Substitutions in a minibinder against a bacterial HTH cro/C1-type domain-containing protein

The target was a bacterial HTH cro/C1-type domain-containing protein, with the sequence MKSLPNIHPGEVLLEEFIVPLGISQNALARATGVPPRRINEIVLGKRSVTADTAVRLAAALGTSERFWLGLQADYDLEEAHRALGPAVDRIARIAA

The starting minibinder had the sequence MDVYERIAEQVFRDLGVSEEMIAKVRAHPDFAEVMRQLRRIAELVAESAGEEEALKKFYRQLKRRVRMLEKLIEEEQ

The two are predicted to dock like this:
């Protein structure tokens, strides 16, 4: 039944910023001062958005820095839940 | 009822989704996660571009995701 992929920040970057703005990945790389491979790998979901990249994207795209870091955290938490599955429910709460 | 749940109801109406398919979409484990993620995105967009723009983006994104989920459910049948 699991068939819908997790929402990587790169998908948001591509579909909600790059495409609507009508810019290329190379243009975004130039504007942010990062190698084009970094933008491409983020868009493809192969690379995480680090704090350095979040600062650069925020400046270029007019978002907050926390926008990108929040998306990355949400992605990472969902990936962790998928990997752990029911094992999370077996973790005992530490008594006060 | 919160605004995001009201928009989800509007998406189902606008797409003409049958009651049977709505139940399958809402029962699909990915639907709850999509709603959570799209709410988060909308909240972040609202901080930058205002609530009206955030809700418009939420509507478009959810509509796209519901169409994808409909197709996946139909292909599994």
């Amino acid at each position: 039944m699991k068939s819908l992929p997790n929402i990587h920040p790169g998908e948001v970057l591509l579909e909600e910023f790059i495409v609507p703005l009508g810019i290329s990945q190379n243009a975004l790389a130039r504007a942010t001062g990062v190698p084009p491979r970094r933008i491409n790998e983020i868009v493809l979901g192969k690379r995480s958005v680090t704090a350095d990249t979040a600062v650069r994207l925020a400046a270029a795209l007019g978002t907050s820095e926390r926008f990108w870091l929040g998306l990355q955290a949400d992605y990472d938490l969902e990936e962790a839940h998928r990997a752990l599955g029911p094992a999370v429910d077996r973790i005992a709460r530490i008594a006060a | 009822m919160d605004v995001y749940e009201r928009i989800a109801e509007q998406v189902f109406r606008d797409l003409g989704v049958s009651e049977e398919m709505i139940a399958k979409v809402r029962a699909h484990p990915d639907f709850a996660e999509v709603m959570r993620q799209l709410r988060r995105i909308a909240e972040l967009v609202a901080e930058s571009a205002g609530e009206e723009e955030a809700l418009k983006k939420f509507y478009r994104q959810l509509k796209r995701r519901v169409r994808m989920l409909e197709k996946l459910i139909e292909e599994e049948q």

All structures and binding effects described here were predicted by computation, and none was measured.

The first candidate carried Arg64Tyr in the binder's fourth helix, where the arginine had formed salt bridges with the target's Glu11 and Glu15. The predicted consequence was impaired binding, and the starting design remained the template, the best design so far. The variant could not be placed reliably on the target, probably because a neutral ring could not replace a positive charge between these carboxylates.

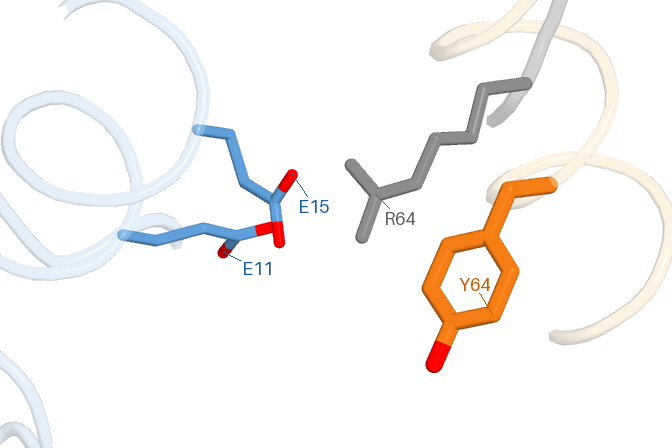
Arg64Tyr is shown near the target's Glu11 and Glu15, with the old side chain in gray, the new one in orange and target residues in blue. Only one of the repeated predictions is pictured each time, with dashes for its possible hydrogen bonds; the text follows the consensus of the predictions, so the two can differ.

Val45Ala shortened a side chain in the binder's third helix that had only grazed the target's Phe67. Given this substitution, the variant was expected to surpass the template in binding, and it became the new template. Alanine packed against Phe67, while the binder's Leu38 and Ile41 gained contact with the target's Ile7. Removing a β-branched residue, which helices accommodate poorly, may have let this helix settle more favorably.

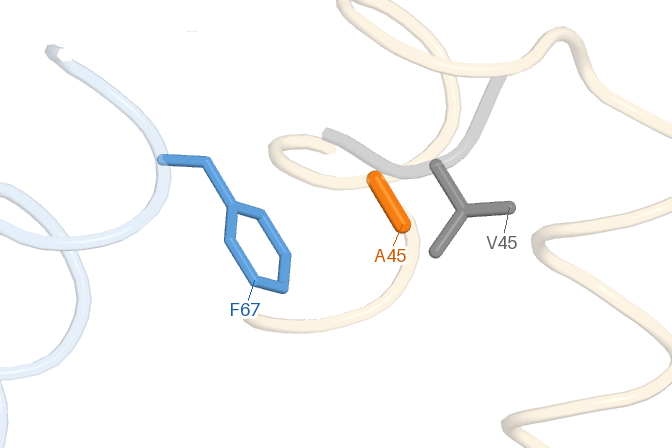
Val45Ala is shown with the target's Phe67.

Arg64Lys altered the binder residue that bridged the target's Glu11 and Glu15 and also lay against Glu15. The variant was thought to be less able to bind and was set aside. Lysine kept both salt bridges but lost the packing, and the binder's Ile41 and Leu44 lost contact with the target's Ile7 and Gly70, respectively. Charge alone seemed insufficient here, and arginine's broad guanidinium group probably fitted the glutamates better.

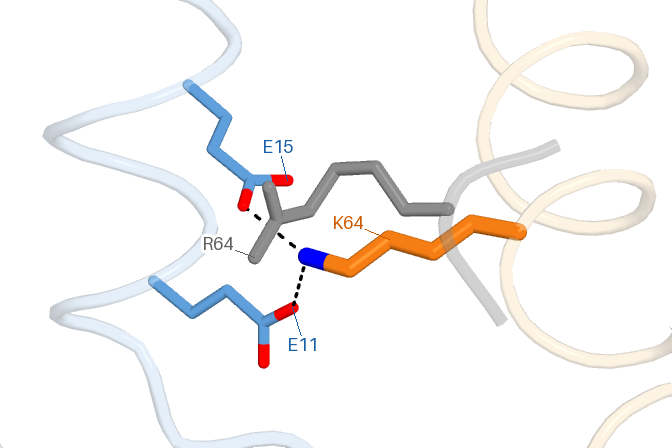
Arg64Lys is shown with the target's Glu11 and Glu15.

In the third helix, Gln37Arg replaced a glutamine that had hydrogen-bonded to the target's Asn6. Enhanced binding was predicted, and the substitution was carried forward. Arginine retained that bond, added one to the backbone of the target's Ile7, and packed against Ile7 and Asp74. Its length and multiple hydrogen-bond donors apparently suited a site between the target's N-terminal loop and an acidic helix surface.

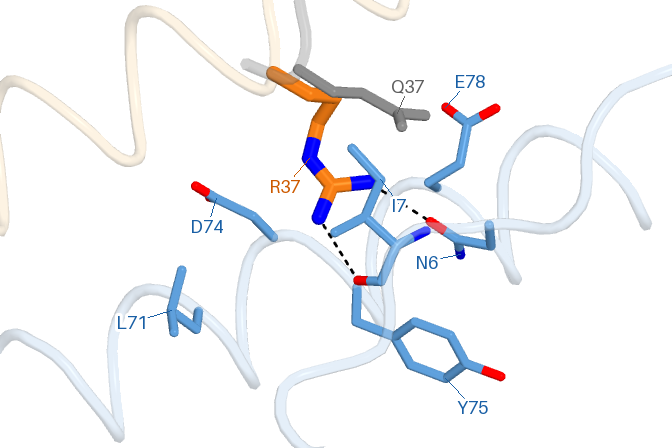
Gln37Arg is shown with the target's Asn6, Ile7, Asp74 and Glu78.

The next candidate introduced Leu44Tyr, where the binder's leucine had rested on the target's Phe67 and Gly70. It was expected to fall far short of the template in binding and was discarded. No dependable model of the complex emerged. Glycine lets a neighboring helix approach closely, and a long, rigid ring with a polar tip may not have fitted the space that leucine filled.

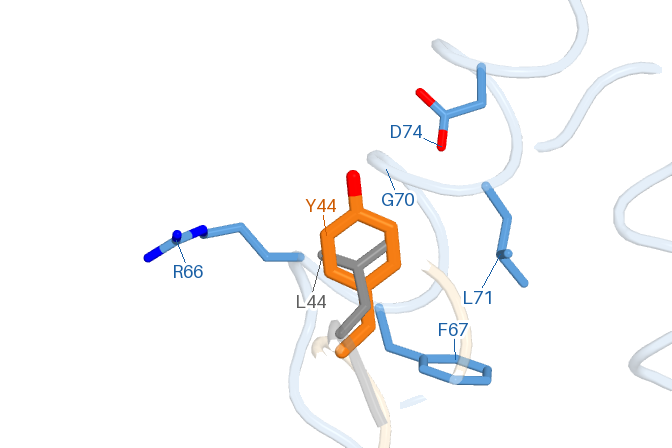
Leu44Tyr is shown with the target's Phe67, Gly70 and Leu71.

Late in the fourth helix, Leu72Gln exchanged a leucine that had packed on the target's Lys2 and Leu4. This was thought to leave the binder less able to bind, so leucine was kept. Glutamine hydrogen-bonded to the backbone of Lys2 but gave up the packing. A bond that must compete with water was probably poor compensation for nonpolar contact.

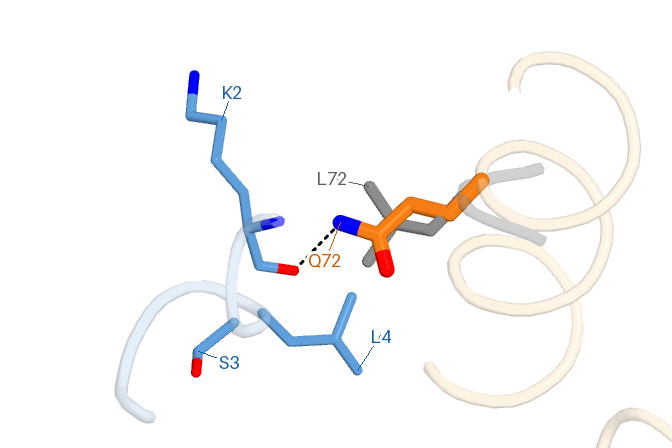
Leu72Gln is shown with the target's Lys2, Ser3 and Leu4.

Arg37Asn replaced the arginine that had hydrogen-bonded to the target's Asn6 and Ile7 backbone and lain against Ile7 and Asp74. A severe impairment of binding was predicted, and the template was unchanged. The variant's position on the target was uncertain. Asparagine is uncharged and shorter than both arginine and the original glutamine, so it plausibly lacked the reach this site required.

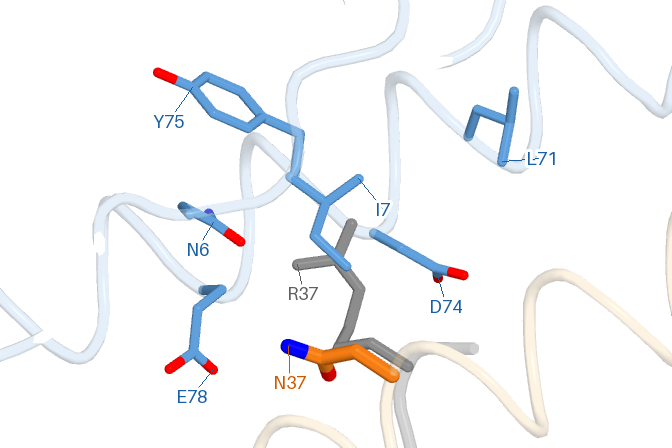
Arg37Asn is shown with the target's Asn6, Ile7 and Asp74.

Gln61Met changed a fourth-helix residue that had packed against the target's Glu16. The candidate was expected to outperform the template in binding and took its place. Methionine also packed on Glu16, and the binder's Lys57 gained a salt bridge with that glutamate. A flexible, nonpolar chain may have covered the glutamate's methylene groups well while leaving its carboxylate available to lysine.

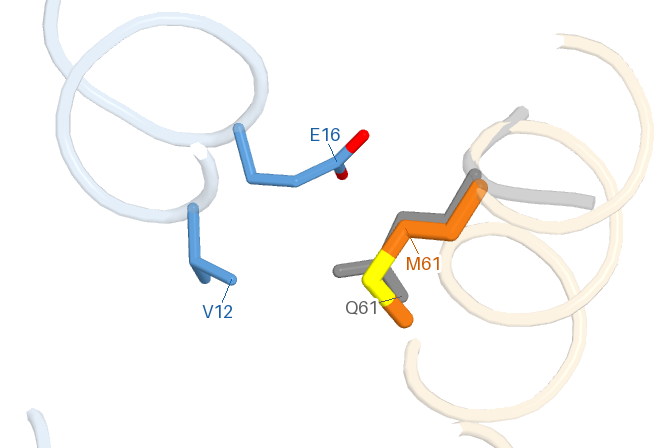
Gln61Met is shown with the target's Val12 and Glu16.

At Arg65Tyr, the binder's original arginine had hydrogen-bonded to the backbone of the target's Pro5, packed on Ile7 and formed a salt bridge with Glu11. The variant was thought to be much less able to bind and was not retained. Tyrosine touched Ile7 and Glu11 and hydrogen-bonded to the latter. The lost charge pairing and backbone bond probably outweighed what the ring offered.

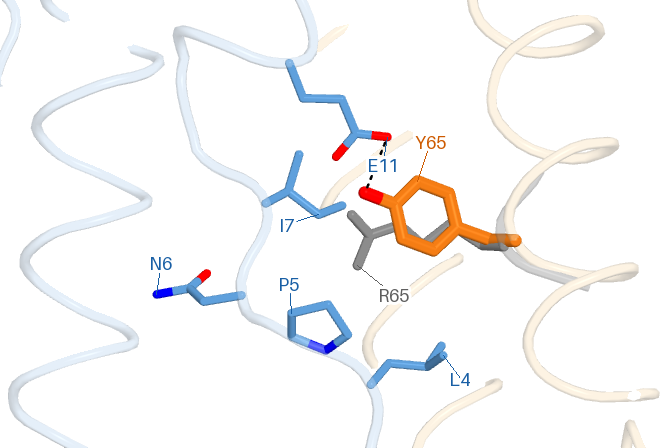
Arg65Tyr is shown with the target's Pro5, Ile7 and Glu11.

Asp30Ser and Ala49Leu were introduced together, at opposite ends of the third helix. The aspartate had touched the target's Ser3 and Leu4 and hydrogen-bonded to the Leu4 backbone, whereas the alanine had made no persistent contact. The predicted result was enhanced binding, and both entered the template. Serine preserved the backbone bond, and leucine reached the target's Phe17 and Thr63. Added nonpolar contact or the removal of a negative charge could have helped, but neither substitution was tested alone.

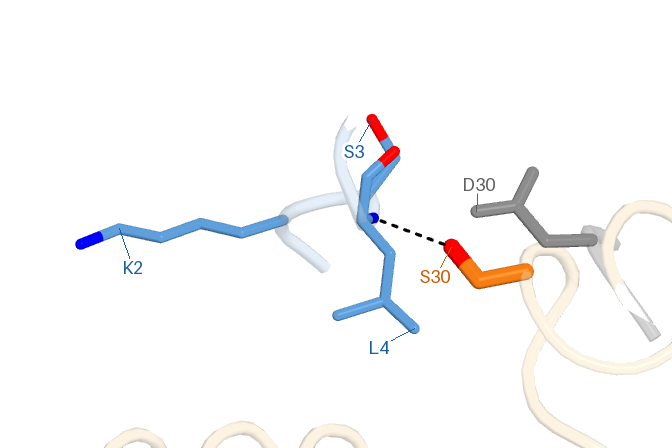
Asp30Ser is shown with the target's Lys2, Ser3 and Leu4.

Val34Asp placed a charge where the binder's valine had merely brushed the target's Leu4. This candidate was expected to surpass the template in binding and was adopted. Aspartate's faint contacts with the target's Leu4 and Ile7 did not explain the result. However, the binder's Arg37 traded packing on the target's Asp74 for packing on Asn6 and Ile7 and a salt bridge with Glu78, while the binder's Glu33 no longer lay near Glu78. Aspartate may have acted indirectly, by orienting the arginine one helical turn away.

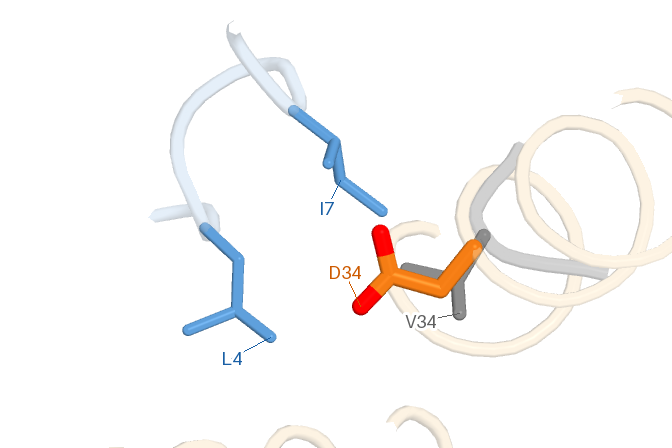
Val34Asp is shown with the target's Leu4 and Ile7.

Ala45Phe enlarged a binder residue that by then only lightly touched the target's Phe67. The variant was thought to be about as able to bind as the template, which kept its alanine. The ring contacted the target's Val12, Glu16, Phe17 and Phe67, but the binder's Leu49 and Lys57 lost packing on the target's Thr63 and Phe17, respectively. These changes may have canceled out. The site evidently had room, suggesting that valine's earlier drawback was shape rather than size.

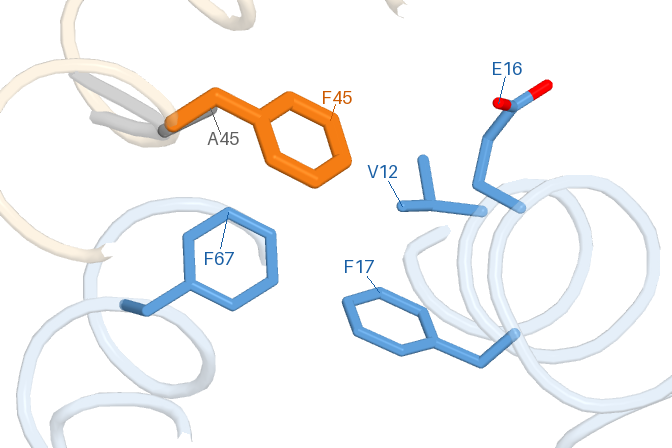
Ala45Phe is shown with the target's Val12, Glu16, Phe17 and Phe67.

Another candidate combined Leu38Phe and Arg60Tyr. The binder's leucine had packed on the target's Ile7, and its arginine had lain against the target's Glu16 and formed a salt bridge with it. Binding was predicted to be impaired, and the pair was dropped. Phenylalanine still met Ile7, but the binder's Arg37 no longer packed there. Tyrosine scarcely reached Glu16, which also lost its salt bridge to the binder's Lys57. This candidate alone could not separate the two effects.

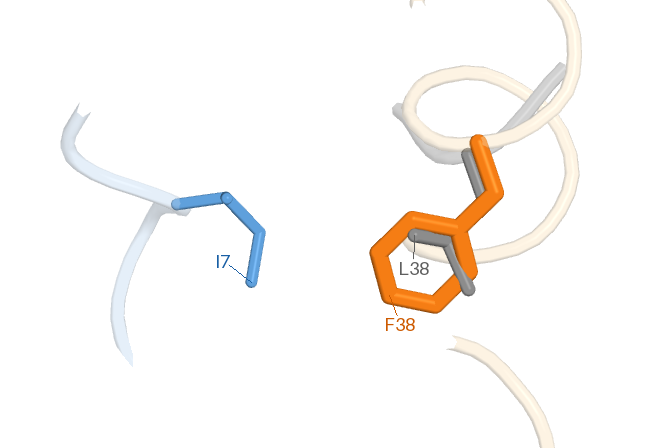
Leu38Phe is shown with the target's Ile7.

Arg60Tyr was then made by itself, again removing the arginine paired with the target's Glu16. The variant was expected roughly to equal the template in binding and did not replace it. Tyrosine again made little contact, and the salt bridge from the binder's Lys57 again disappeared. These charge pairs therefore seemed dispensable, which implicated Leu38Phe, alone or in combination, in the preceding decline. Its ring may have crowded the space around the target's Ile7.

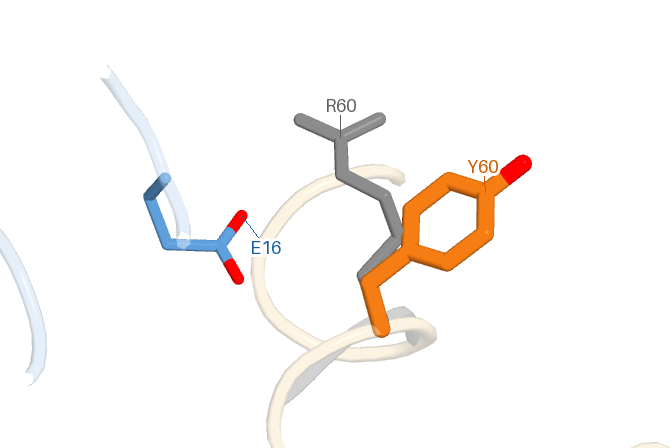
Arg60Tyr is shown with the target's Glu16.

Pro29Leu altered the start of the third helix, where proline had packed on the target's Met1. This was thought to leave the binder about as able to bind as before, and proline was retained. Leucine made no lasting contact with the target, so this contact with its probably mobile N-terminus appeared to contribute little.

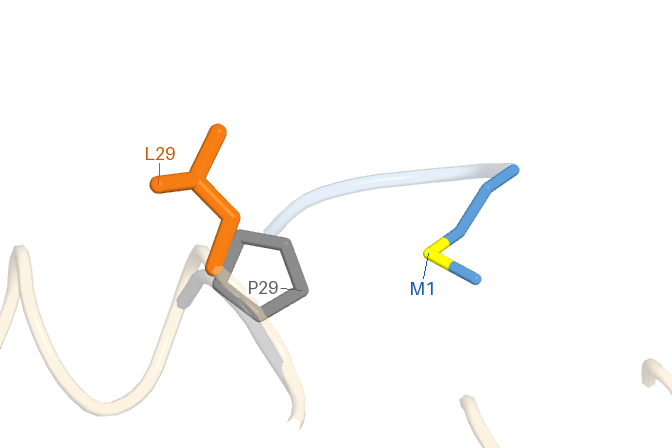
Pro29Leu is shown with the target's Met1.

Arg40Pro and Ile41Pro were made together in the middle of the third helix. The arginine had packed and formed a salt bridge with the target's Asp74, and the isoleucine had contacted the target's Ile7 and Leu71. The predicted effect was impaired binding, and the template stood. Pro40 hardly touched Asp74, Pro41 packed on the target's Phe67 and Leu71, and the binder's Leu44 lost contact with the target's Gly70 and Leu71. Proline cannot donate a backbone hydrogen bond, so helix distortion probably compounded the lost contacts, although the substitutions were not separated.

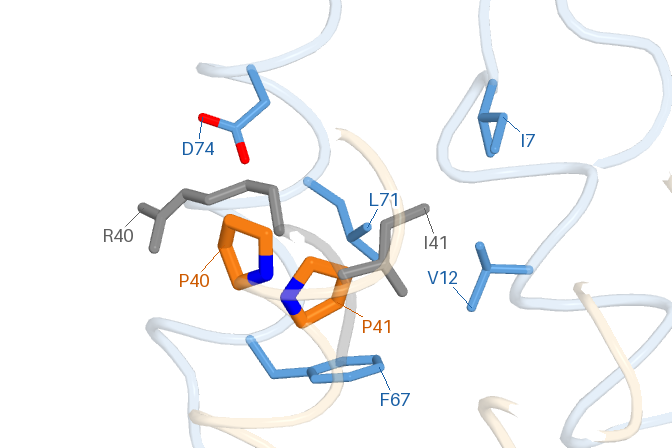
Arg40Pro and Ile41Pro are shown with the target's Ile7, Phe67, Leu71 and Asp74.

The best design overall carried Asp30Ser, Val34Asp, Gln37Arg, Val45Ala, Ala49Leu and Gln61Met. It was predicted to bind far better than the starting design, with a confidently modelled interface, and its sequence was MDVYERIAEQVFRDLGVSEEMIAKVRAHPSFAEDMRRLRRIAELAAESLGEEEALKKFYRMLKRRVRMLEKLIEEEQ

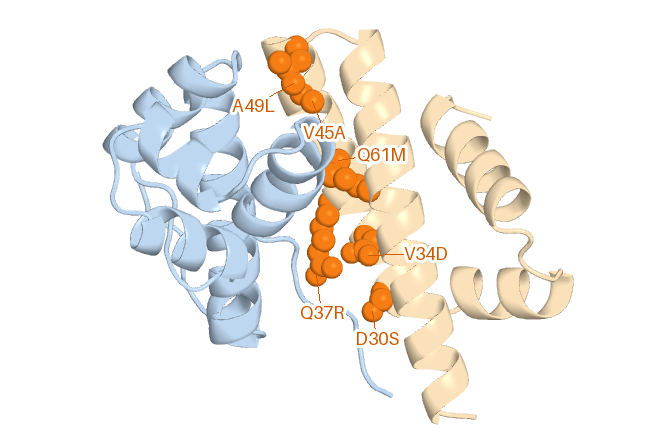
The final complex is shown with the target in pale blue, the binder in pale orange and side chains that differ from the start as orange spheres.

Taken together, the predictions favored arginine at binder positions 64 and 65, facing the target's Glu11 and Glu15, and at position 37, reaching the target's Asn6, Ile7 and Glu78. They also favored aliphatic packing: binder Leu38 and Ile41 on the target's Ile7, Leu44 on its Phe67, Gly70 and Leu71, Leu72 on its N-terminal loop, and Met61 on its Glu16. Aspartate was preferred to valine at binder position 34, and Ser30 and Leu49 were supported only as a pair. Position 45 accepted alanine or phenylalanine, while positions 29 and 60 each tolerated the replacement tried.

The predictions disfavored tyrosine at binder positions 44, 64 and 65, lysine at 64, asparagine at 37, glutamine at 72, adjacent prolines at 40 and 41, and probably phenylalanine at 38. The modelled target was best served by intact helices presenting long, positively charged side chains to these acidic sites and closely fitting nonpolar ones to the hydrophobic surface between them.